Q: An aspartate on a helix of the target, a ubiquitin-like domain-containing protein from Lachnospiraceae, lies beneath a cluster of side chains from a nanobody binder.

The target sequence is MENIIVTVTDEAGHFSYDIEVSTKLEMNKLLNDIVEALNGYNPELFLNALRYEVVCIRTNRIIGSGDTLEDAGIWNGDILVLKRKESTYE

The starting nanobody is EVQLQASGGGLVQAGGSLRLSCAASRSNISDYIMGWYRQAPGKQRELVASILDDDGKMYPDSVKGRFAISRDNAENTVYLQMNSLKPEDTAVYYCNTIDEDRRHFWGQGTQVTVSS

A model of the two together, with the target as the first chain:
């Protein structure tokens, strides 16, 4: 089992963090942990993990909440963007 | 409820190193999210390192490659190794924990001063 380092940023560019994490960790767990750590930093961020999806820049694909980083084919050095989910009928 | 005691601050020359300690009591922190934050005069508090409950580690770009967080579960203590220190790292450093109920607990600050 191998840890990788990825960069996590928001769509607007307000923050950027390097995160060392196991490739076996599920995306929903990772997102929840990131949100909790960030909420201790800046209360105006009041991020709700349920309102966000995670997109890998290299693949331009959403990482499913139940997928591991390994399942999603995420590599060391990838950039993951937290994008706000949009309400849509399609 | 958990109590946190931060220590290890001090005055150091630029390029030097310091190791901060955050000792926890009254609760076992082995599965908690632990973090180090800093606040310089006139600035907002910022996260400088976090160790997640699955032992993932999180750092902002400003300290990347220079700071390392670690946890010693036997001593119920979290450390921040700070290397290649710069004057802009001067701040009061605080440790924080987030328990399984998502409650945030803060320690007292320890001053770090980096002279040029």
């Amino acid at each position: 089992m191998e840890n990788i380092i990825v960069t996590v940023t928001d769509e607007a560019g307000h923050f950027s963090y390097d995160i060392e994490v196991s490739t076996k960790l599920e995306m929903n767990k990772l997102l929840n942990d990131i949100v909790e750590a960030l909420n201790g930093y800046n209360p105006e961020l009041f991020l709700n993990a349920l309102r966000y999806e995670v997109v890998c820049i290299r693949t331009n694909r959403i990482i499913g909440s139940g997928d591991t980083l390994e399942d999603a084919g995420i590599w060391n050095g990838d950039i993951l963007v937290l994008k706000r989910k949009e309400s849509t009928y399609e | 409820e958990v109590q946190l005691q931060a220590s290890g601050g001090g005055l150091v020359q630029a390029g030097g190193s310091l190791r901060l300690s955050c000792a926890a009591s009254r609760s076992n922190i082995s599965d908690y999210i632990m973090g180090w934050y800093r606040q310089a005069p006139g600035k907002q508090r910022e996260l400088v390192a976090s160790i997640l409950d699955d032992d993932g580690k999180m750092y902002p770009d400003s300290v990347k490659g220079r700071f390392a967080i670690s946890r010693d579960n036997a001593e119920n203590t979290v450390y921040l190794q700070m290397n290649s220190l710069k004057p802009e790292d001067t701040a009061v450093y605080y440790c924080n924990t987030i328990d399984e109920d998502r409650r945030h607990f803060w320690g007292q600050g320890t001053q770090v001063t980096v002279s040029s």

How do they meet?

A: All structures and effects here are predictions, and none rests on measured binding. Residues are numbered sequentially along each chain, without an antibody scheme. That aspartate is the target's D33, touched by the binder's I33 and L52. Further along the helix, the binder's CDR3 meets target E36, and its framework meets A37, G40 and Y41. CDR2 runs alongside the target strand from S16 to V21. Each candidate is compared with the baseline, the best design so far.

Q: Is complex formation favoured or disfavoured by M58->Q?

A: Strongly disfavoured, the prediction says. The binder's M58, in CDR2, nestles between strand and helix against the target's Y17, I19, I34 and L38. With glutamine, no reliable bound arrangement emerges. Its length is similar, but its amide probably finds no hydrogen-bond partners among these greasy side chains.

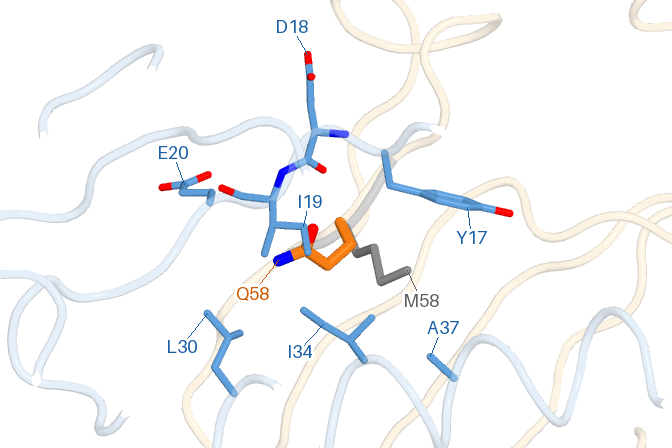
M58->Q overlaid on the earlier design's pose near target Y17, I19 and I34, with the old side chain gray, the new one orange and target residues blue. Throughout, dashed lines are the polar contacts of just the one model drawn; a bond that most other predictions lack is treated as absent in the text.

Q: Does the K57->L candidate lose affinity?

A: No, predicted affinity is about preserved. This CDR2 position hydrogen bonds to target E20 backbone to backbone. Leucine keeps that bond and also rests against E20, without a clear benefit, so K57 stays.

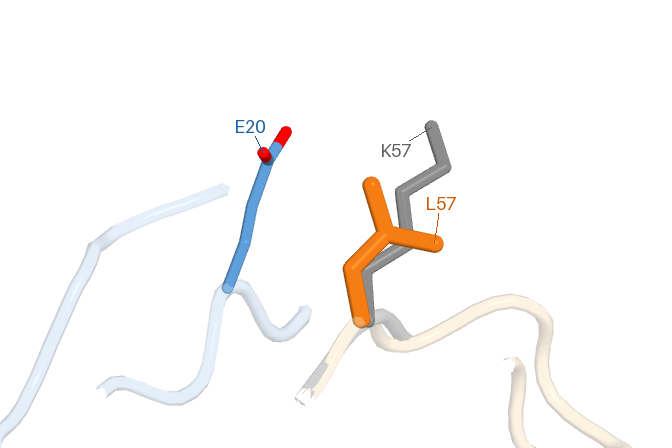
K57->L beside target E20.

Q: Is the K57->N candidate a poorer binder than the baseline?

A: Yes, it is predicted to be poorer. The backbone bond to target E20 survives, but the binder's neighbouring M58 loses touch with target L38. Asparagine is short and generally less comfortable in a strand, so it may unsettle this stretch.

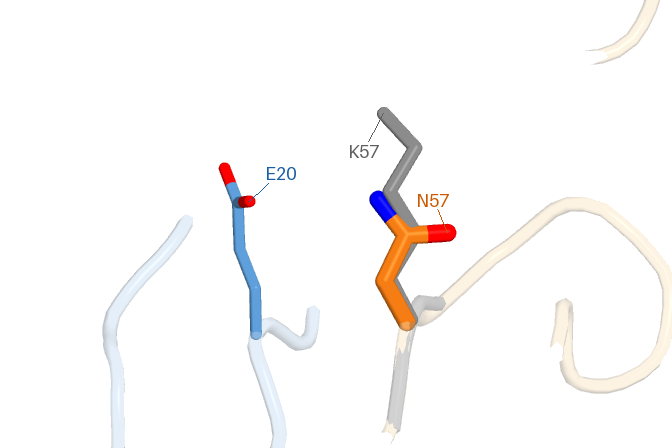
K57->N next to target E20.

Q: Does M58->R weaken or strengthen the binder's grip?

A: It greatly weakens the modelled grip. Methionine's fit against target Y17, I19, I34 and L38 gives way to a complex that cannot be placed with confidence. Burying arginine's bulky, charged tip there is likely to be costly.

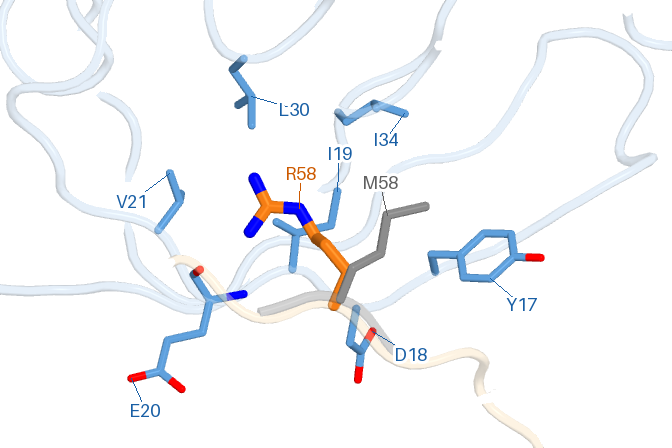
M58->R superimposed on the earlier design's pose, near target Y17, I19, L30 and I34.

Q: Does L52->P strengthen binding?

A: No, predicted binding gets much weaker. The binder's L52, in CDR2, lies against target D33, while the proline version has no dependable docking position. Proline removes leucine's reach and restricts the backbone, and either could disrupt the loop.

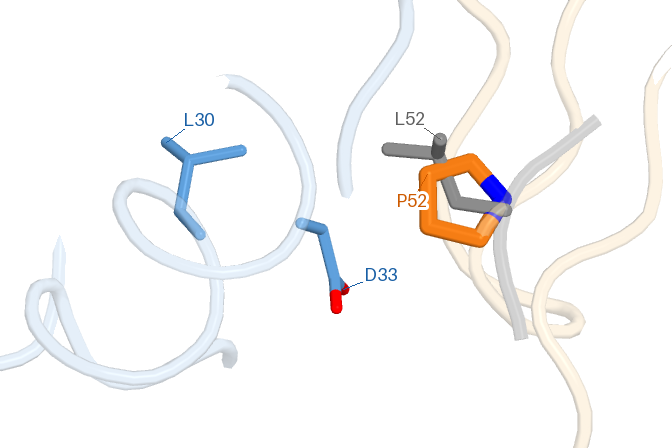
L52->P with target L30 and D33.

Q: Is M58->N deleterious to binding?

A: Yes, severely so in the prediction. Again no convincing complex forms. Asparagine is both polar and too short to fill methionine's place among target Y17, I19, I34 and L38. Together with glutamine and arginine, it suggests that this pocket needs a nonpolar occupant.

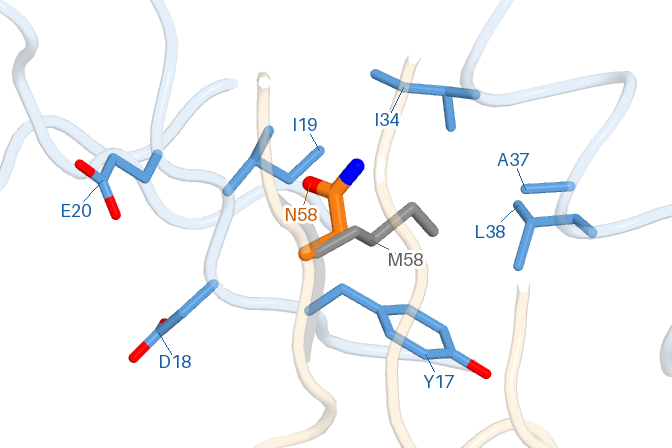
N58, from M58->N, laid onto the earlier design's pose near target Y17, I19, I34 and L38.

Q: Does G56->S favour or disfavour complex formation?

A: It is predicted to favour it. The binder's G56, in CDR2, only grazes target E20, whereas serine settles against V21 on the same strand. A small side chain may fill spare room while making the loop less floppy. S56 joins the baseline.

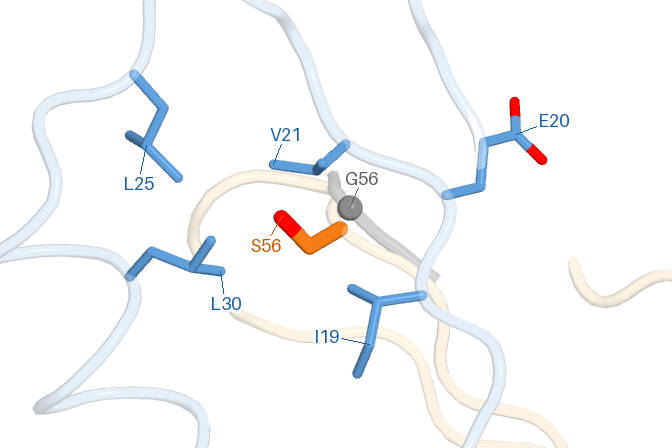
G56->S among target I19, E20, V21, L25 and L30.

Q: Does the candidate with both D53->H and Y59->W lose affinity?

A: No, it gains predicted affinity. Both positions are in CDR2. The binder's D53 forms a salt bridge with target K29, but sits near the like charge of D33. Histidine gives up the bridge and instead lies against D33, hydrogen bonding to it through contacts that include the backbone.

At binder position 59, tryptophan keeps tyrosine's backbone bond to target D18 and spreads its larger ring over I5, D18 and E20. Elsewhere, binder L47 loses contact with target Y41. This candidate alone cannot divide the credit, and both edits are carried forward.

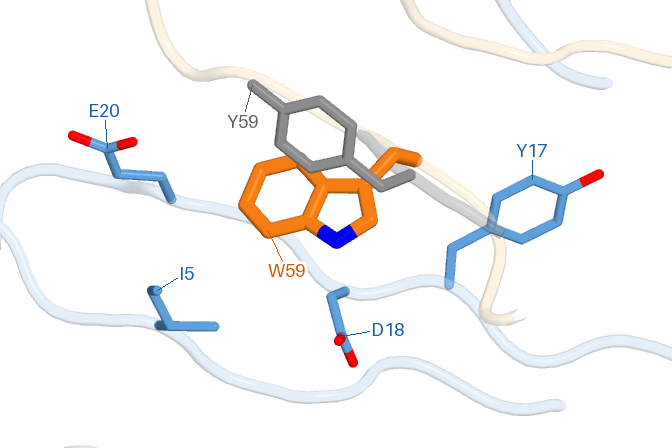
Y59->W with target I5, Y17, D18 and E20.

Q: Does R102->K make a poorer binder than the baseline?

A: No, the computed binding is about equivalent. The binder's R102, in CDR3, leans on target E36. Lysine does too and adds a salt bridge, though an exposed charge pair may gain little over contact with water. R102 is kept.

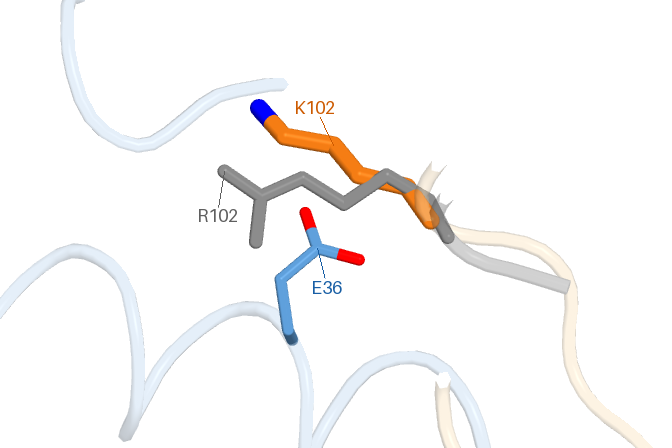
R102->K beside target E36.

Q: Is the grip weakened or strengthened by S50->T?

A: Neither, the predicted grip is essentially unchanged. Serine and threonine at this CDR2 position both just brush target A37, so the added methyl finds little to do. Binder M58 loses its contact with target L38, which suggests that the same loss does not by itself explain the K57->N result. S50 stays.

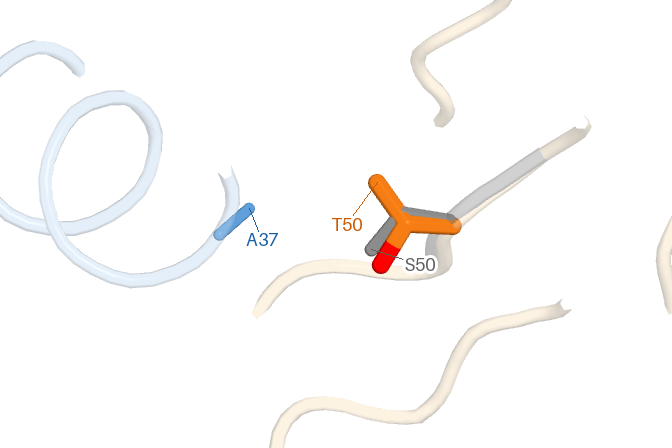
S50->T near target A37.

Q: Does L52->K make binding stronger?

A: No, it is expected to become far weaker. Lysine still lies against target D33 and even forms a salt bridge with it. However, binder H53 loses its hydrogen bonds to D33, and binder I33 loses its contact there too. New hydrogen bonds from binder W59 to target D18, and from binder D61 to target S16, do not compensate. Lysine seems to win its charge partner by disturbing its neighbours' fit.

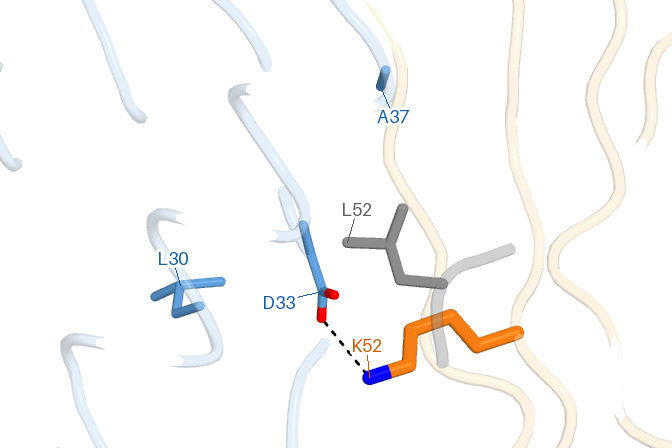
L52->K with target L30, D33 and A37.

Q: Is H53->D deleterious?

A: Yes, it is predicted to harm binding. The reversal restores the salt bridge to target K29, but replaces histidine's hydrogen bonds and close fit against target D33 with neighbouring negative charges. Since W59 remains, this isolates a contribution from H53. Complementing D33 appears to be worth more than pairing with K29.

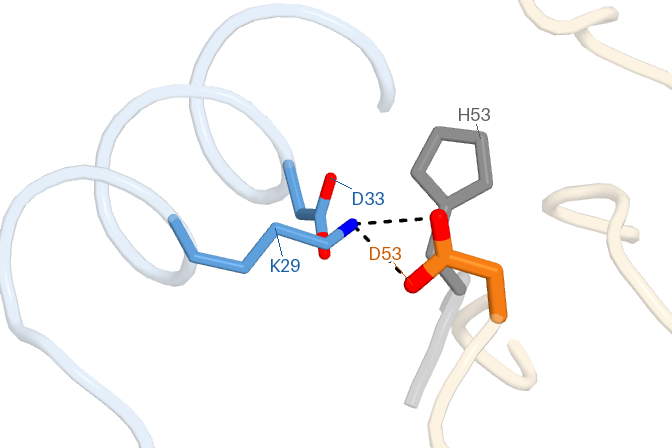
H53->D with target K29 and D33.

Q: Is complex formation favoured or disfavoured by K57->M together with I98->H?

A: Disfavoured, according to the prediction. Methionine retains the backbone bond to target E20 and adds side-chain contact with it. In CDR3, histidine keeps isoleucine's contact with target E36 and also reaches G40. Binder L47 regains target Y41, while binder R102 comes away from E36. Histidine may be displacing that arginine, but neither edit can be blamed separately, and both are dropped.

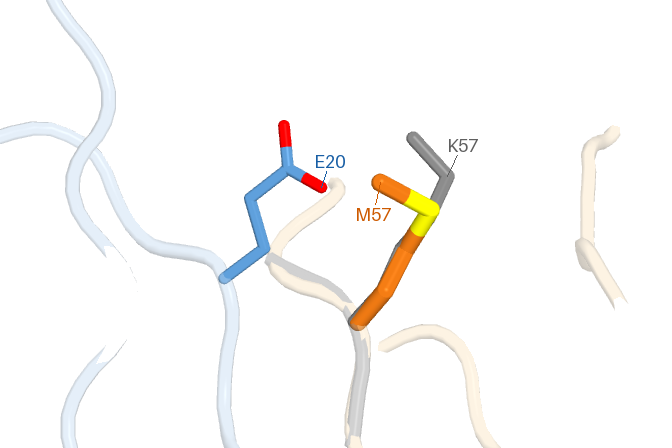
K57->M next to target E20.

Q: Does the candidate combining L52->I and H104->V lose affinity?

A: Yes, predicted affinity falls. Isoleucine touches target D33 just as leucine does. In CDR3, the binder's H104 only skims target E36 and G40, while valine sits against G40. These contacts do not explain the loss. Isoleucine's branching near the backbone could fit less well, or histidine's polar ring could be missed beside E36, but the pair leaves this open.

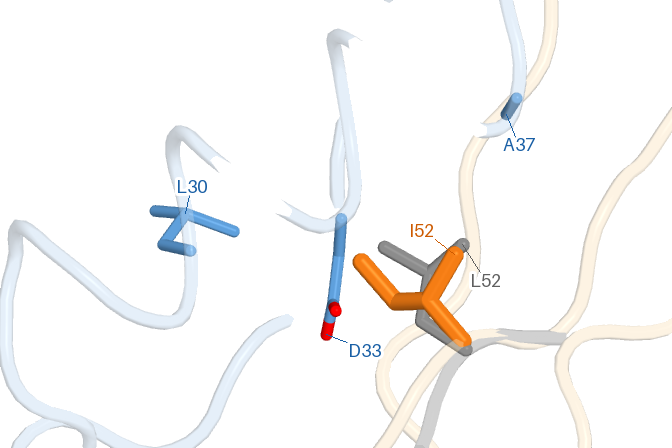
L52->I with target L30, D33 and A37.

Q: On the present baseline, does K57->L give a poorer binder?

A: No, it gives a better predicted binder. As before, leucine preserves the backbone bond to target E20 and adds contact through its side chain. The baseline now includes H53, S56 and W59, and W59 also touches E20, so leucine's packing may count for more in these surroundings. The contacts at position 57 alone do not explain the difference. L57 is carried forward.

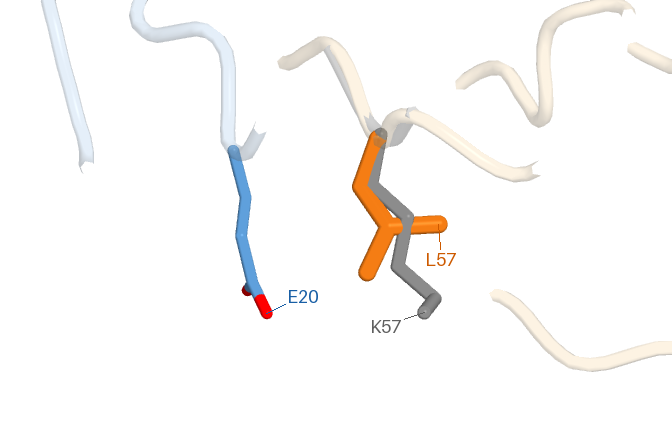
K57->L alongside target E20.

Q: With L57 in place, does R102->K weaken or strengthen the grip?

A: Neither, the modelled grip is much the same. This time arginine has the salt bridge to target E36, and lysine only rests against that residue. The bridge changes hands between comparisons without changing the outcome, so it seems a minor factor. R102 remains.

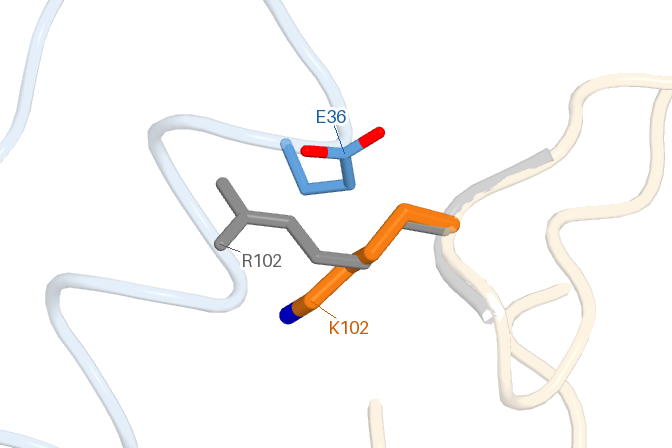
R102->K near target E36.

Q: Does W59->H strengthen binding?

A: No, computed binding gets weaker. Histidine keeps the backbone bond and side-chain contact with target D18, but no longer reaches I5 or E20. The broad tryptophan ring probably earns its place by covering more of the sheet.

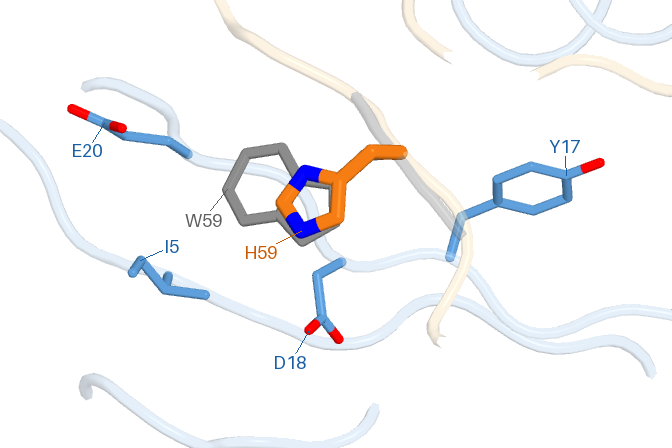
W59->H with target I5, Y17, D18 and E20.

Q: Is S56->D combined with I98->V deleterious?

A: Yes, the pair is predicted to be deleterious. Aspartate still touches target V21 and valine still touches E36, but binder D54 loses its contact with target L25. Extra negative charge near target E20 may shift the already acidic CDR2, and valine offers less surface than isoleucine. Their separate effects are unknown, and neither is kept.

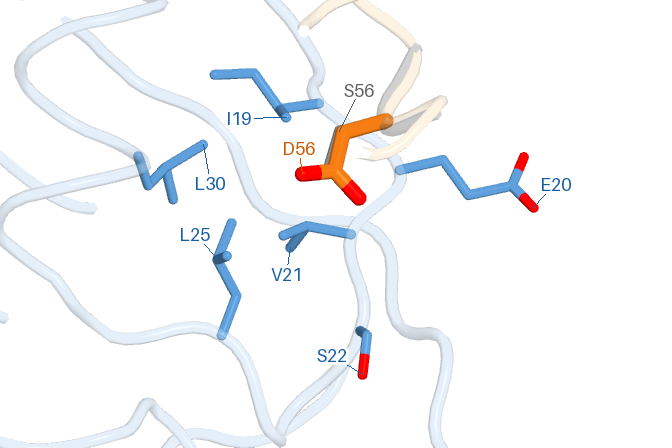
S56->D among target E20, V21, S22 and L25.

Q: Which design is best overall?

A: The one carrying D53->H, G56->S, K57->L and Y59->W, all in CDR2. It is predicted to bind far better than the starting nanobody, with a confidently modelled interface.

Its sequence is EVQLQASGGGLVQAGGSLRLSCAASRSNISDYIMGWYRQAPGKQRELVASILHDDSLMWPDSVKGRFAISRDNAENTVYLQMNSLKPEDTAVYYCNTIDEDRRHFWGQGTQVTVSS

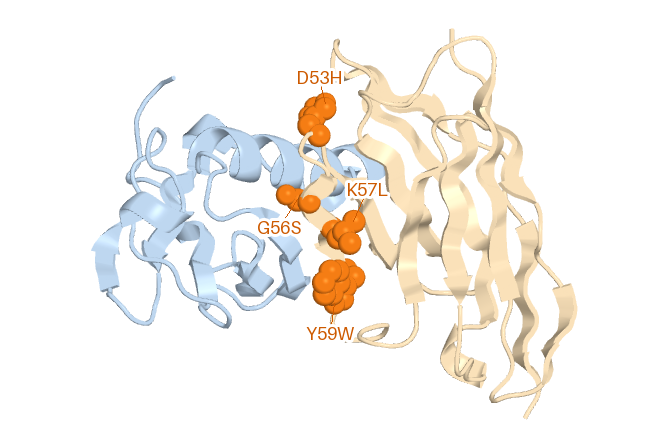
The whole final complex, with the target pale blue, the binder pale orange and side chains that differ from the start shown as orange spheres.

Q: What does this target want from a binder?

A: The predictions favour a CDR2 that pairs backbone to backbone with target D18 and E20 and places a nonpolar side chain, M58, among Y17, I19, I34 and L38. Around that anchor they favour a broad aromatic ring at binder position 59, a small serine at 56 against target V21 and, once those are present along with H53, leucine at 57.

At target D33, they favour leucine at binder position 52 and a hydrogen-bonding histidine at 53. Near target E36, arginine and lysine serve about equally at binder position 102. I98 and H104 are reasonable to keep, though their replacements appear only in paired edits. Binder position 50 accepts serine or threonine.

The predictions argue most strongly against polar or charged residues at 58 and proline or lysine at 52, and also against aspartate at 53, asparagine at 57 and a smaller histidine ring at 59. Although this surface is acidic, a close fit appears to matter more than an added salt bridge.